Biochemist: The target is a BsuPI (intracellular proteinase inhibitor) domain-containing protein from Halobacteria: MSLEGTLDATSADGTVQFTLSVENTGDDPVTAQFSNGCRADVAVVDDGTEIWRYTDGRMFTQVLGSEEFDPGETRTFDVEWDDPTPGSYTAVGELTAANCSCEAETTLSI

The starting nanobody, numbered sequentially, is: QVQLQESGGGLVQPGGSLRLSCAASGYTDDKYSMNWVRQAPGEGREWVSGISVKYGISYYADSVKGRFTIARDNVKNTLYLLMDSLKSDDTAVYYCARYRGMLFREGEFDYWGQGTQVTVSS

A model of the two together, with the target as the first chain:
Amino acid sequence: MSLEGTLDATSADGTVQFTLSVENTGDDPVTAQFSNGCRADVAVVDDGTEIWRYTDGRMFTQVLGSEEFDPGETRTFDVEWDDPTPGSYTAVGELTAANCSCEAETTLSI
Amino acid sequence: QVQLQESGGGLVQPGGSLRLSCAASGYTDDKYSMNWVRQAPGEGREWVSGISVKYGISYYADSVKGRFTIARDNVKNTLYLLMDSLKSDDTAVYYCARYRGMLFREGEFDYWGQGTQVTVSS
């Protein structure tokens, strides 16, 4: 797979900011295709149980879109978790493209 | 090619227990979730439970939460559904199905098994 991801989490002012970084490590361009305005999703997991999901209850524009990743290009996608519950978690982020996949995980303590 | 084969269905009394199995083959990566979907007579298909293959995140429909347990054996590549406290409303054909994505969202499953019948009847 040529799209590789990393997920970073930072806490400030009662929120957690997740950043999914997506890099095309291959030699060819990759065009990610999206069925709506969502670009990334994040789940926060406590011992195998999802306790929070970014896309849960959110509305996105119903406009088809695409993102092209040239070889070596990195793009970032930001997701926020408001009013997080204290604890130690794993977060899993993924690109919400219909035609390709990219995912990453990180741990965090709040 | 992904191939899915369910087993373990049968006739059980209300309050009883049953374990379904889904043998899976043909996977080339672990970037999918595996799911149980059921269809009662005259009804549409209803998602029951799912588990992400890579991260082991499990999900349950409200109608089965606390009664059903999803599990996966990574060595055998076998998906299980442990059903306890069965009710007549649980009578259905149960399908094993794959969702392309790590974080389940309601959407189309791309591979399906043949189904196994579960009948809860006194």

Structural biologist: All structures and binding outcomes here are computed predictions, and none comes from an assay.

Biochemist: The first candidate changes Leu103 to Arg in the binder's CDR3. The leucine rests against target Asp41, Val42, Ala43, Arg53, Val92 and Glu94, with a backbone hydrogen bond to Glu94. What's the predicted effect on binding?

Structural biologist: Negative. No reliable pose emerges. A charged side chain probably suits this partly nonpolar patch poorly.

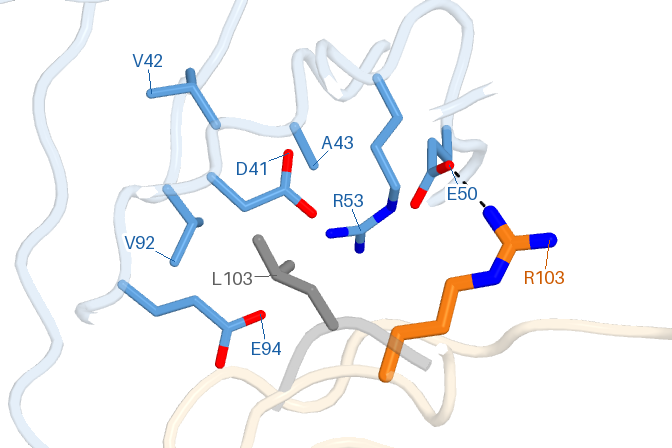
Leu103 to Arg, with the old side chain gray, the new one orange, and target residues including Ala43 and Val92 blue. These views use one predicted model apiece and draw its polar contacts as dashes; the discussion ignores those that don't recur across predictions.

Biochemist: Next come Met102 to His and Arg105 to Gln in CDR3. Met102 touches target Glu103 and its backbone bonds to Glu94; Arg105 forms salt bridges with target Asp41 and Glu94. Would this bind better or worse?

Structural biologist: Far worse, by prediction, with no dependable placement. Losing a positive charge beside those acids may hurt, but the edits aren't separated.

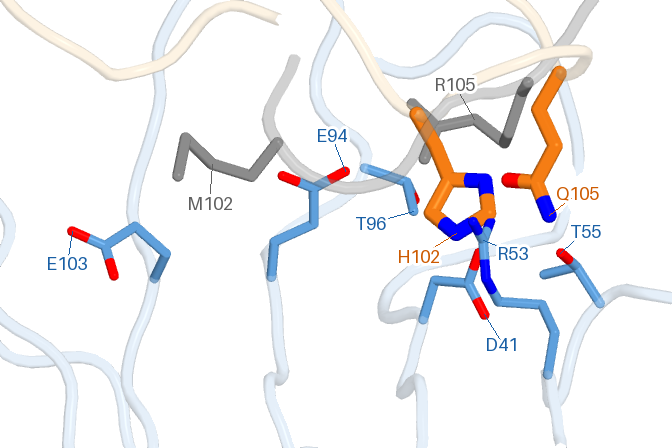
Met102 to His and Arg105 to Gln, overlaid on the earlier pose with target Asp41, Glu94 and Glu103.

Biochemist: Take Phe104 to Glu with Arg105 to Asn. Binder Phe104 has a backbone hydrogen bond to target Arg53. Stronger or weaker?

Structural biologist: Much weaker in the prediction, and the pose is uncertain. Together they make the loop more negative, which an acidic surface plausibly resists.

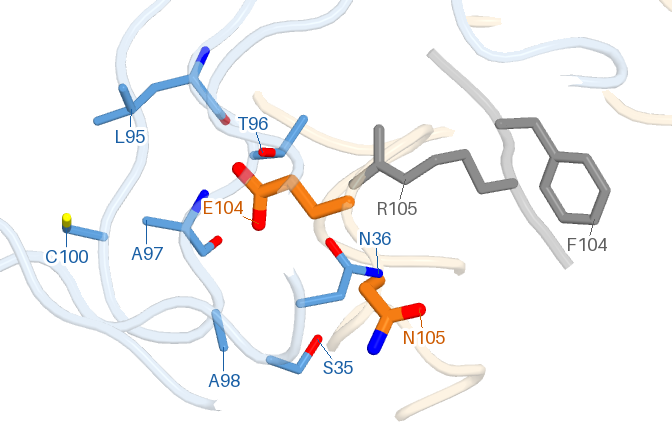
Phe104 to Glu and Arg105 to Asn, overlaid on the earlier pose with target Ser35, Asn36 and Thr96.

Biochemist: What's the effect of Ser58 to Arg in CDR2, with Phe104 to Gln? The serine pairs backbone to backbone with target Gly48.

Structural biologist: Positive, as modelled, so both edits carry forward. Both positions keep their backbone bonds, and Arg58 also lies against target Gly48. That packing may help, though either edit could be responsible.

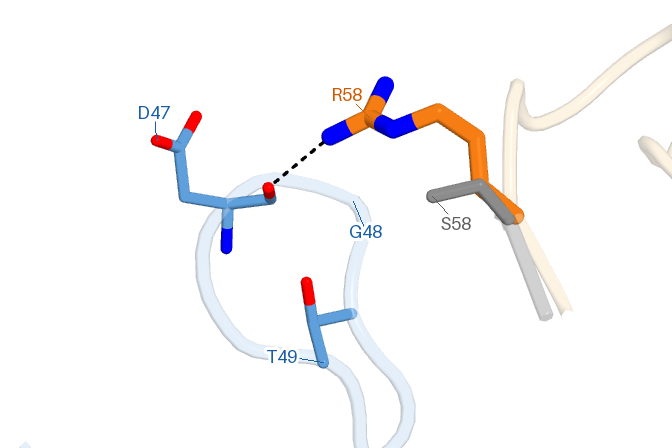
Ser58 to Arg, with target Asp47, Gly48 and Thr49.

Biochemist: Now Tyr59 to Phe with Leu103 to Trp. Tyr59, in CDR2, touches and hydrogen-bonds to target Glu50. Better or worse than the best design so far?

Structural biologist: Predicted far worse, without a trustworthy pose. Tryptophan may be too bulky for the leucine's site, though the tyrosine's hydroxyl goes too.

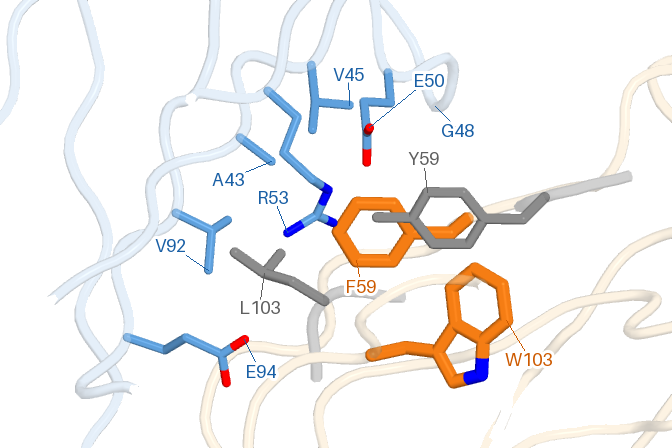
Tyr59 to Phe and Leu103 to Trp, with target Ala43, Glu50 and Val92.

Biochemist: And Arg105 to Gly alone? That arginine now pairs with target Glu94 and leans on Thr96. Stronger or weaker?

Structural biologist: Much weaker, computationally, with no settled placement. Glycine gives up both charge and packing, and may loosen the loop.

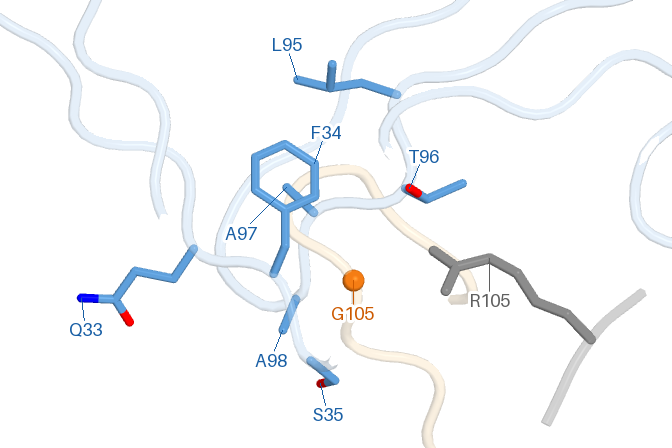
Arg105 to Gly, overlaid on the earlier pose with target Ser35 and Thr96.

Biochemist: What does Leu103 to Arg do in this background, where the leucine keeps its original contacts?

Structural biologist: The predicted effect is strongly negative, again without a reliable pose. Nearby acids apparently can't compensate for placing a charge near target Ala43, Val92 and Arg53.

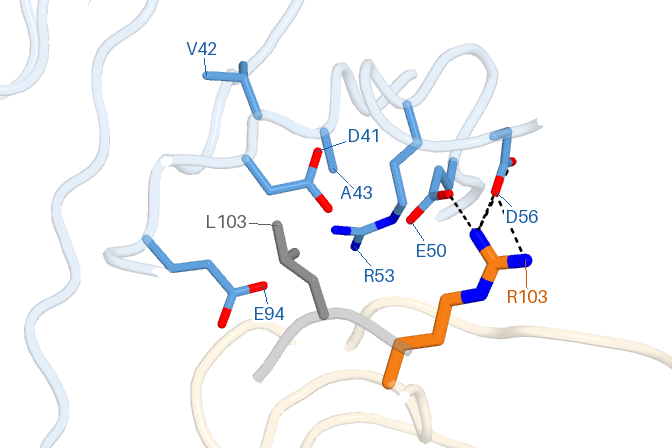
Leu103 to Arg, with target Asp41, Ala43, Arg53 and Glu94.

Biochemist: Would Met102 to Asp bind better or worse? The methionine still contacts target Glu94 and Glu103.

Structural biologist: Far worse, the prediction says. Its contacts are uncertain, but repulsion between aspartate and those glutamates is a likely cause.

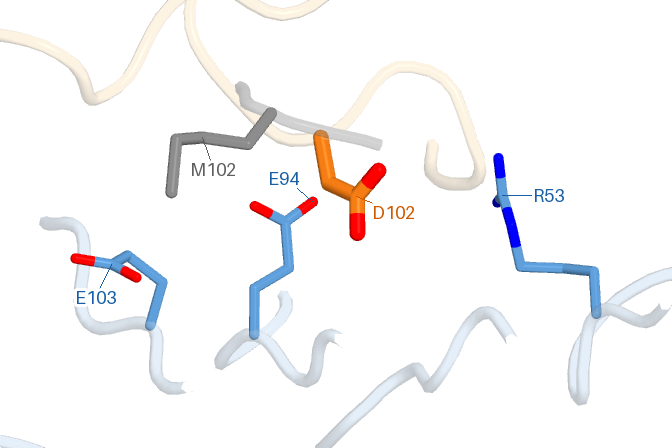
Met102 to Asp, overlaid on the earlier pose with target Arg53, Glu94 and Glu103.

Biochemist: Consider Gly101 to His with Met102 to Gln. The glycine, also in CDR3, only grazes target Glu94. Stronger or weaker?

Structural biologist: Much weaker, as computed, with no convincing pose. The loop might need glycine's small size or flexibility, but this pair can't assign blame.

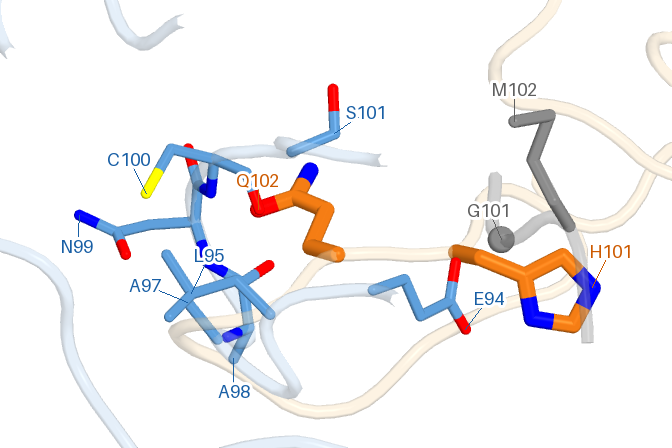
Gly101 to His and Met102 to Gln, overlaid on the earlier pose with target Glu94, Ala97 and Ser101.

Biochemist: Tyr55, in CDR2, covers target Val92, Glu103 and Glu105 and hydrogen-bonds to Glu103. What's the effect of Tyr55 to Gln?

Structural biologist: Strongly negative in the model, which can't place the binder confidently. Glutamine can still hydrogen-bond, so the ring's broad packing is probably what's missed.

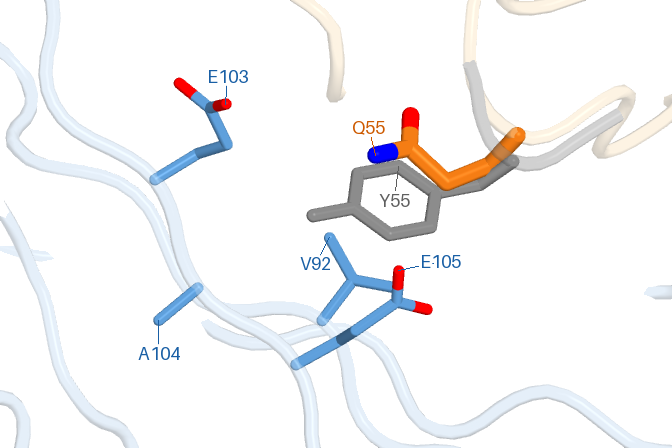
Tyr55 to Gln, with target Val92, Glu103 and Glu105.

Biochemist: Next are Tyr59 to Asp, facing target Glu50, and Arg100 to His in CDR3, where the arginine skims target Ala98 through Ser101. Better or worse?

Structural biologist: Predicted worse. His100 bonds to the target backbone at Ala97, Ala98 and Cys100, but Asp59 puts a negative charge beside target Glu50. Binder Ile57, Arg58 and Arg105 gain contacts with that glutamate, while Leu103, Gln104 and Arg105 lose their links to target Val92, Arg53 and Glu94, respectively. Repulsion may drive this shift, though neither edit is isolated.

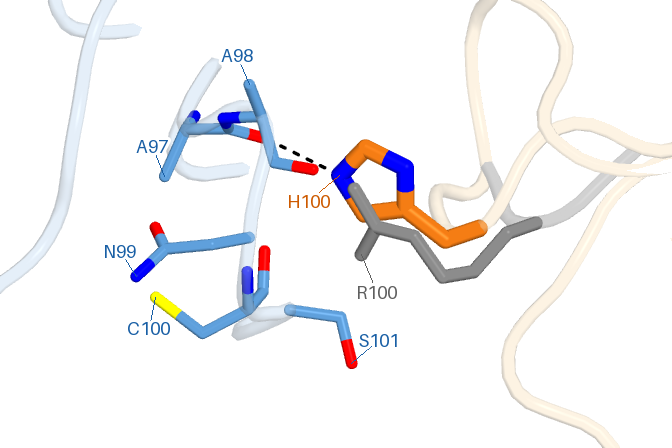
Arg100 to His, with target Ala97 through Ser101.

Biochemist: Arg58 to Ser restores the starting residue where arginine has packing and a backbone bond with target Gly48. Stronger or weaker?

Structural biologist: Weaker, by prediction. Serine hardly reaches that glycine. With Gln104 unchanged, this suggests the arginine itself contributes, perhaps by steadying the backbone pairing.

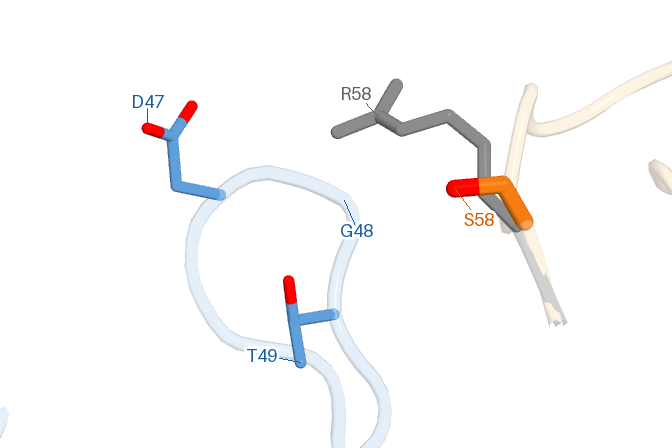
Arg58 to Ser, with target Asp47, Gly48 and Thr49.

Biochemist: What's the effect of Met102 to Gln by itself, at the position touching target Glu94 and Glu103?

Structural biologist: Positive, as computed, and it's kept. Gln102 preserves both contacts, while binder Tyr55 loses its hydrogen bond to target Glu103, so contacts don't explain the gain. A neutral amide may suit these acidic surroundings. This also points to Gly101 to His as the problem in the earlier pair.

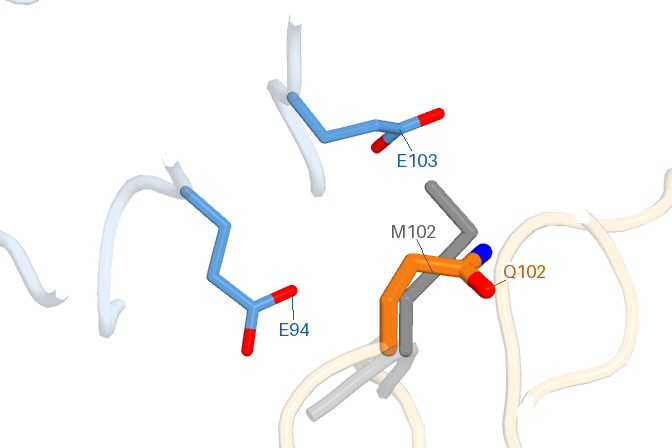
Met102 to Gln, with target Glu94 and Glu103.

Biochemist: Would Leu103 to Pro bind better or worse? The leucine occupies the patch around target Ala43 and bonds to Glu94.

Structural biologist: Far worse in the prediction, with no dependable pose. Proline lacks a backbone NH and leucine's reach, so it probably sacrifices both bond and packing.

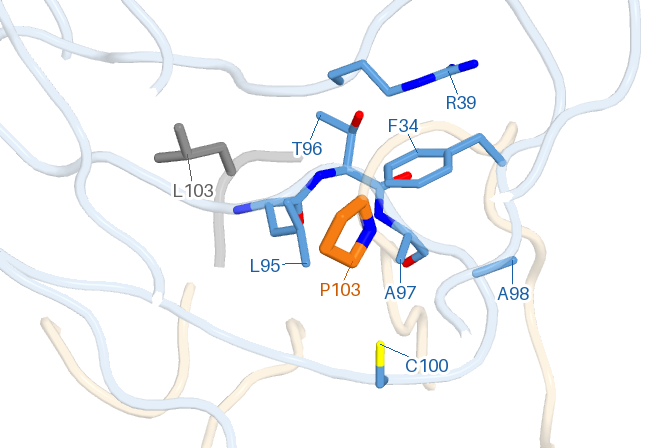
Leu103 to Pro, overlaid on the earlier pose with target Phe34, Arg39 and Thr96.

Biochemist: How about Tyr59 to Ser? The tyrosine now hydrogen-bonds to target Glu50 and Arg53 and rests on that glutamate. Stronger or weaker?

Structural biologist: Much stronger, as modelled, making this the best design so far. Ser59 keeps only the packing, but binder Arg58 gains a hydrogen bond to target Thr49 and backbone pairing with Glu50. A smaller residue probably lets the strands approach. That pairing also appears in the Asp59 candidate, but serine brings no opposing charge.

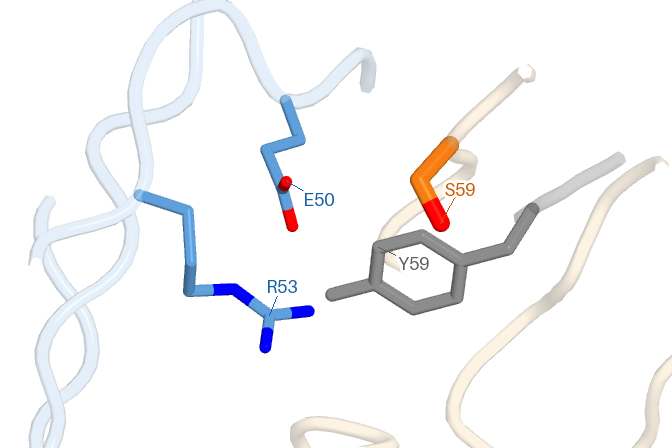
Tyr59 to Ser, with target Glu50 and Arg53.

Biochemist: What's the effect of Gly101 to Tyr with Glu108 to Gln? These CDR3 residues just brush target Glu94 and Ser35, respectively.

Structural biologist: Strongly negative, by prediction, and the placement is unreliable. That fits a need for glycine at binder position 101, although the other edit could contribute.

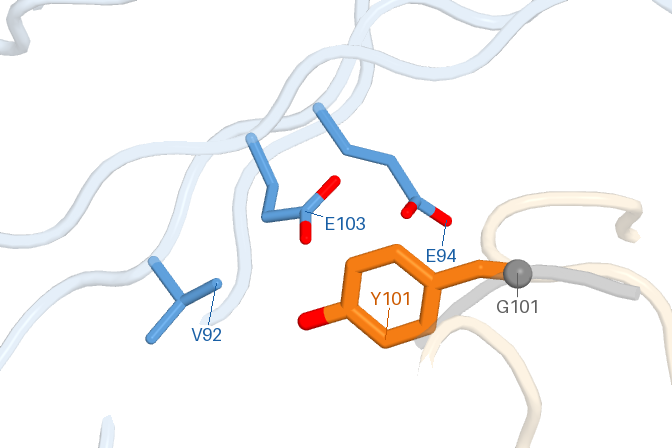
Gly101 to Tyr, overlaid on the earlier pose with target Val92, Glu94 and Glu103.

Biochemist: Which design ranks highest overall?

Structural biologist: The one carrying Ser58 to Arg, Tyr59 to Ser, Met102 to Gln and Phe104 to Gln. It has a confidently modelled interface and is predicted to bind far better than the start: QVQLQESGGGLVQPGGSLRLSCAASGYTDDKYSMNWVRQAPGEGREWVSGISVKYGIRSYADSVKGRFTIARDNVKNTLYLLMDSLKSDDTAVYYCARYRGQLQREGEFDYWGQGTQVTVSS

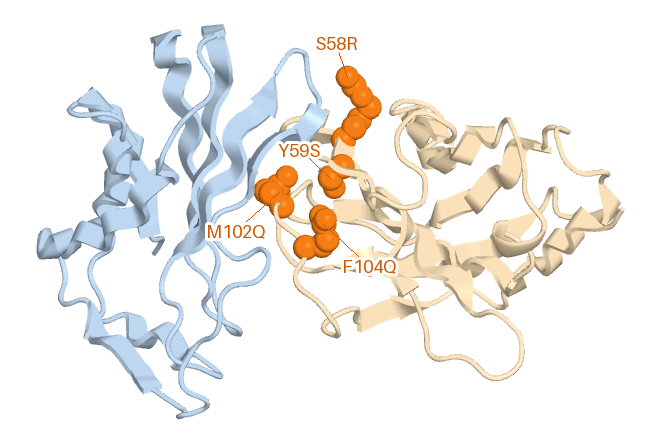
The final complex, with the target pale blue, the binder pale orange and the changed side chains as orange spheres.

Biochemist: So what does this target want from a binder?

Structural biologist: The predictions favor nonpolar packing and backbone hydrogen bonds, surrounded by neutral or positive side chains. In CDR3, they favor leucine at 103 against the target's strands around Ala43, flanked by glutamines whose backbones bond to target Glu94 and Arg53, though Gln104 has no separately shown benefit. They also favor keeping binder Arg105, which ends up against target Thr96, and probably Gly101.

In CDR2, they favor Tyr55's ring over target Val92, and Arg58 with a small, neutral residue at 59, alongside target Gly48 through Glu50. Binder Ile57 adds packing, and Lys31 and Lys54 form salt bridges with target Glu103, though none of these is varied. The predictions argue against acids facing the target's glutamates, charge or proline at binder position 103, and, less certainly, added bulk at 101 or 103.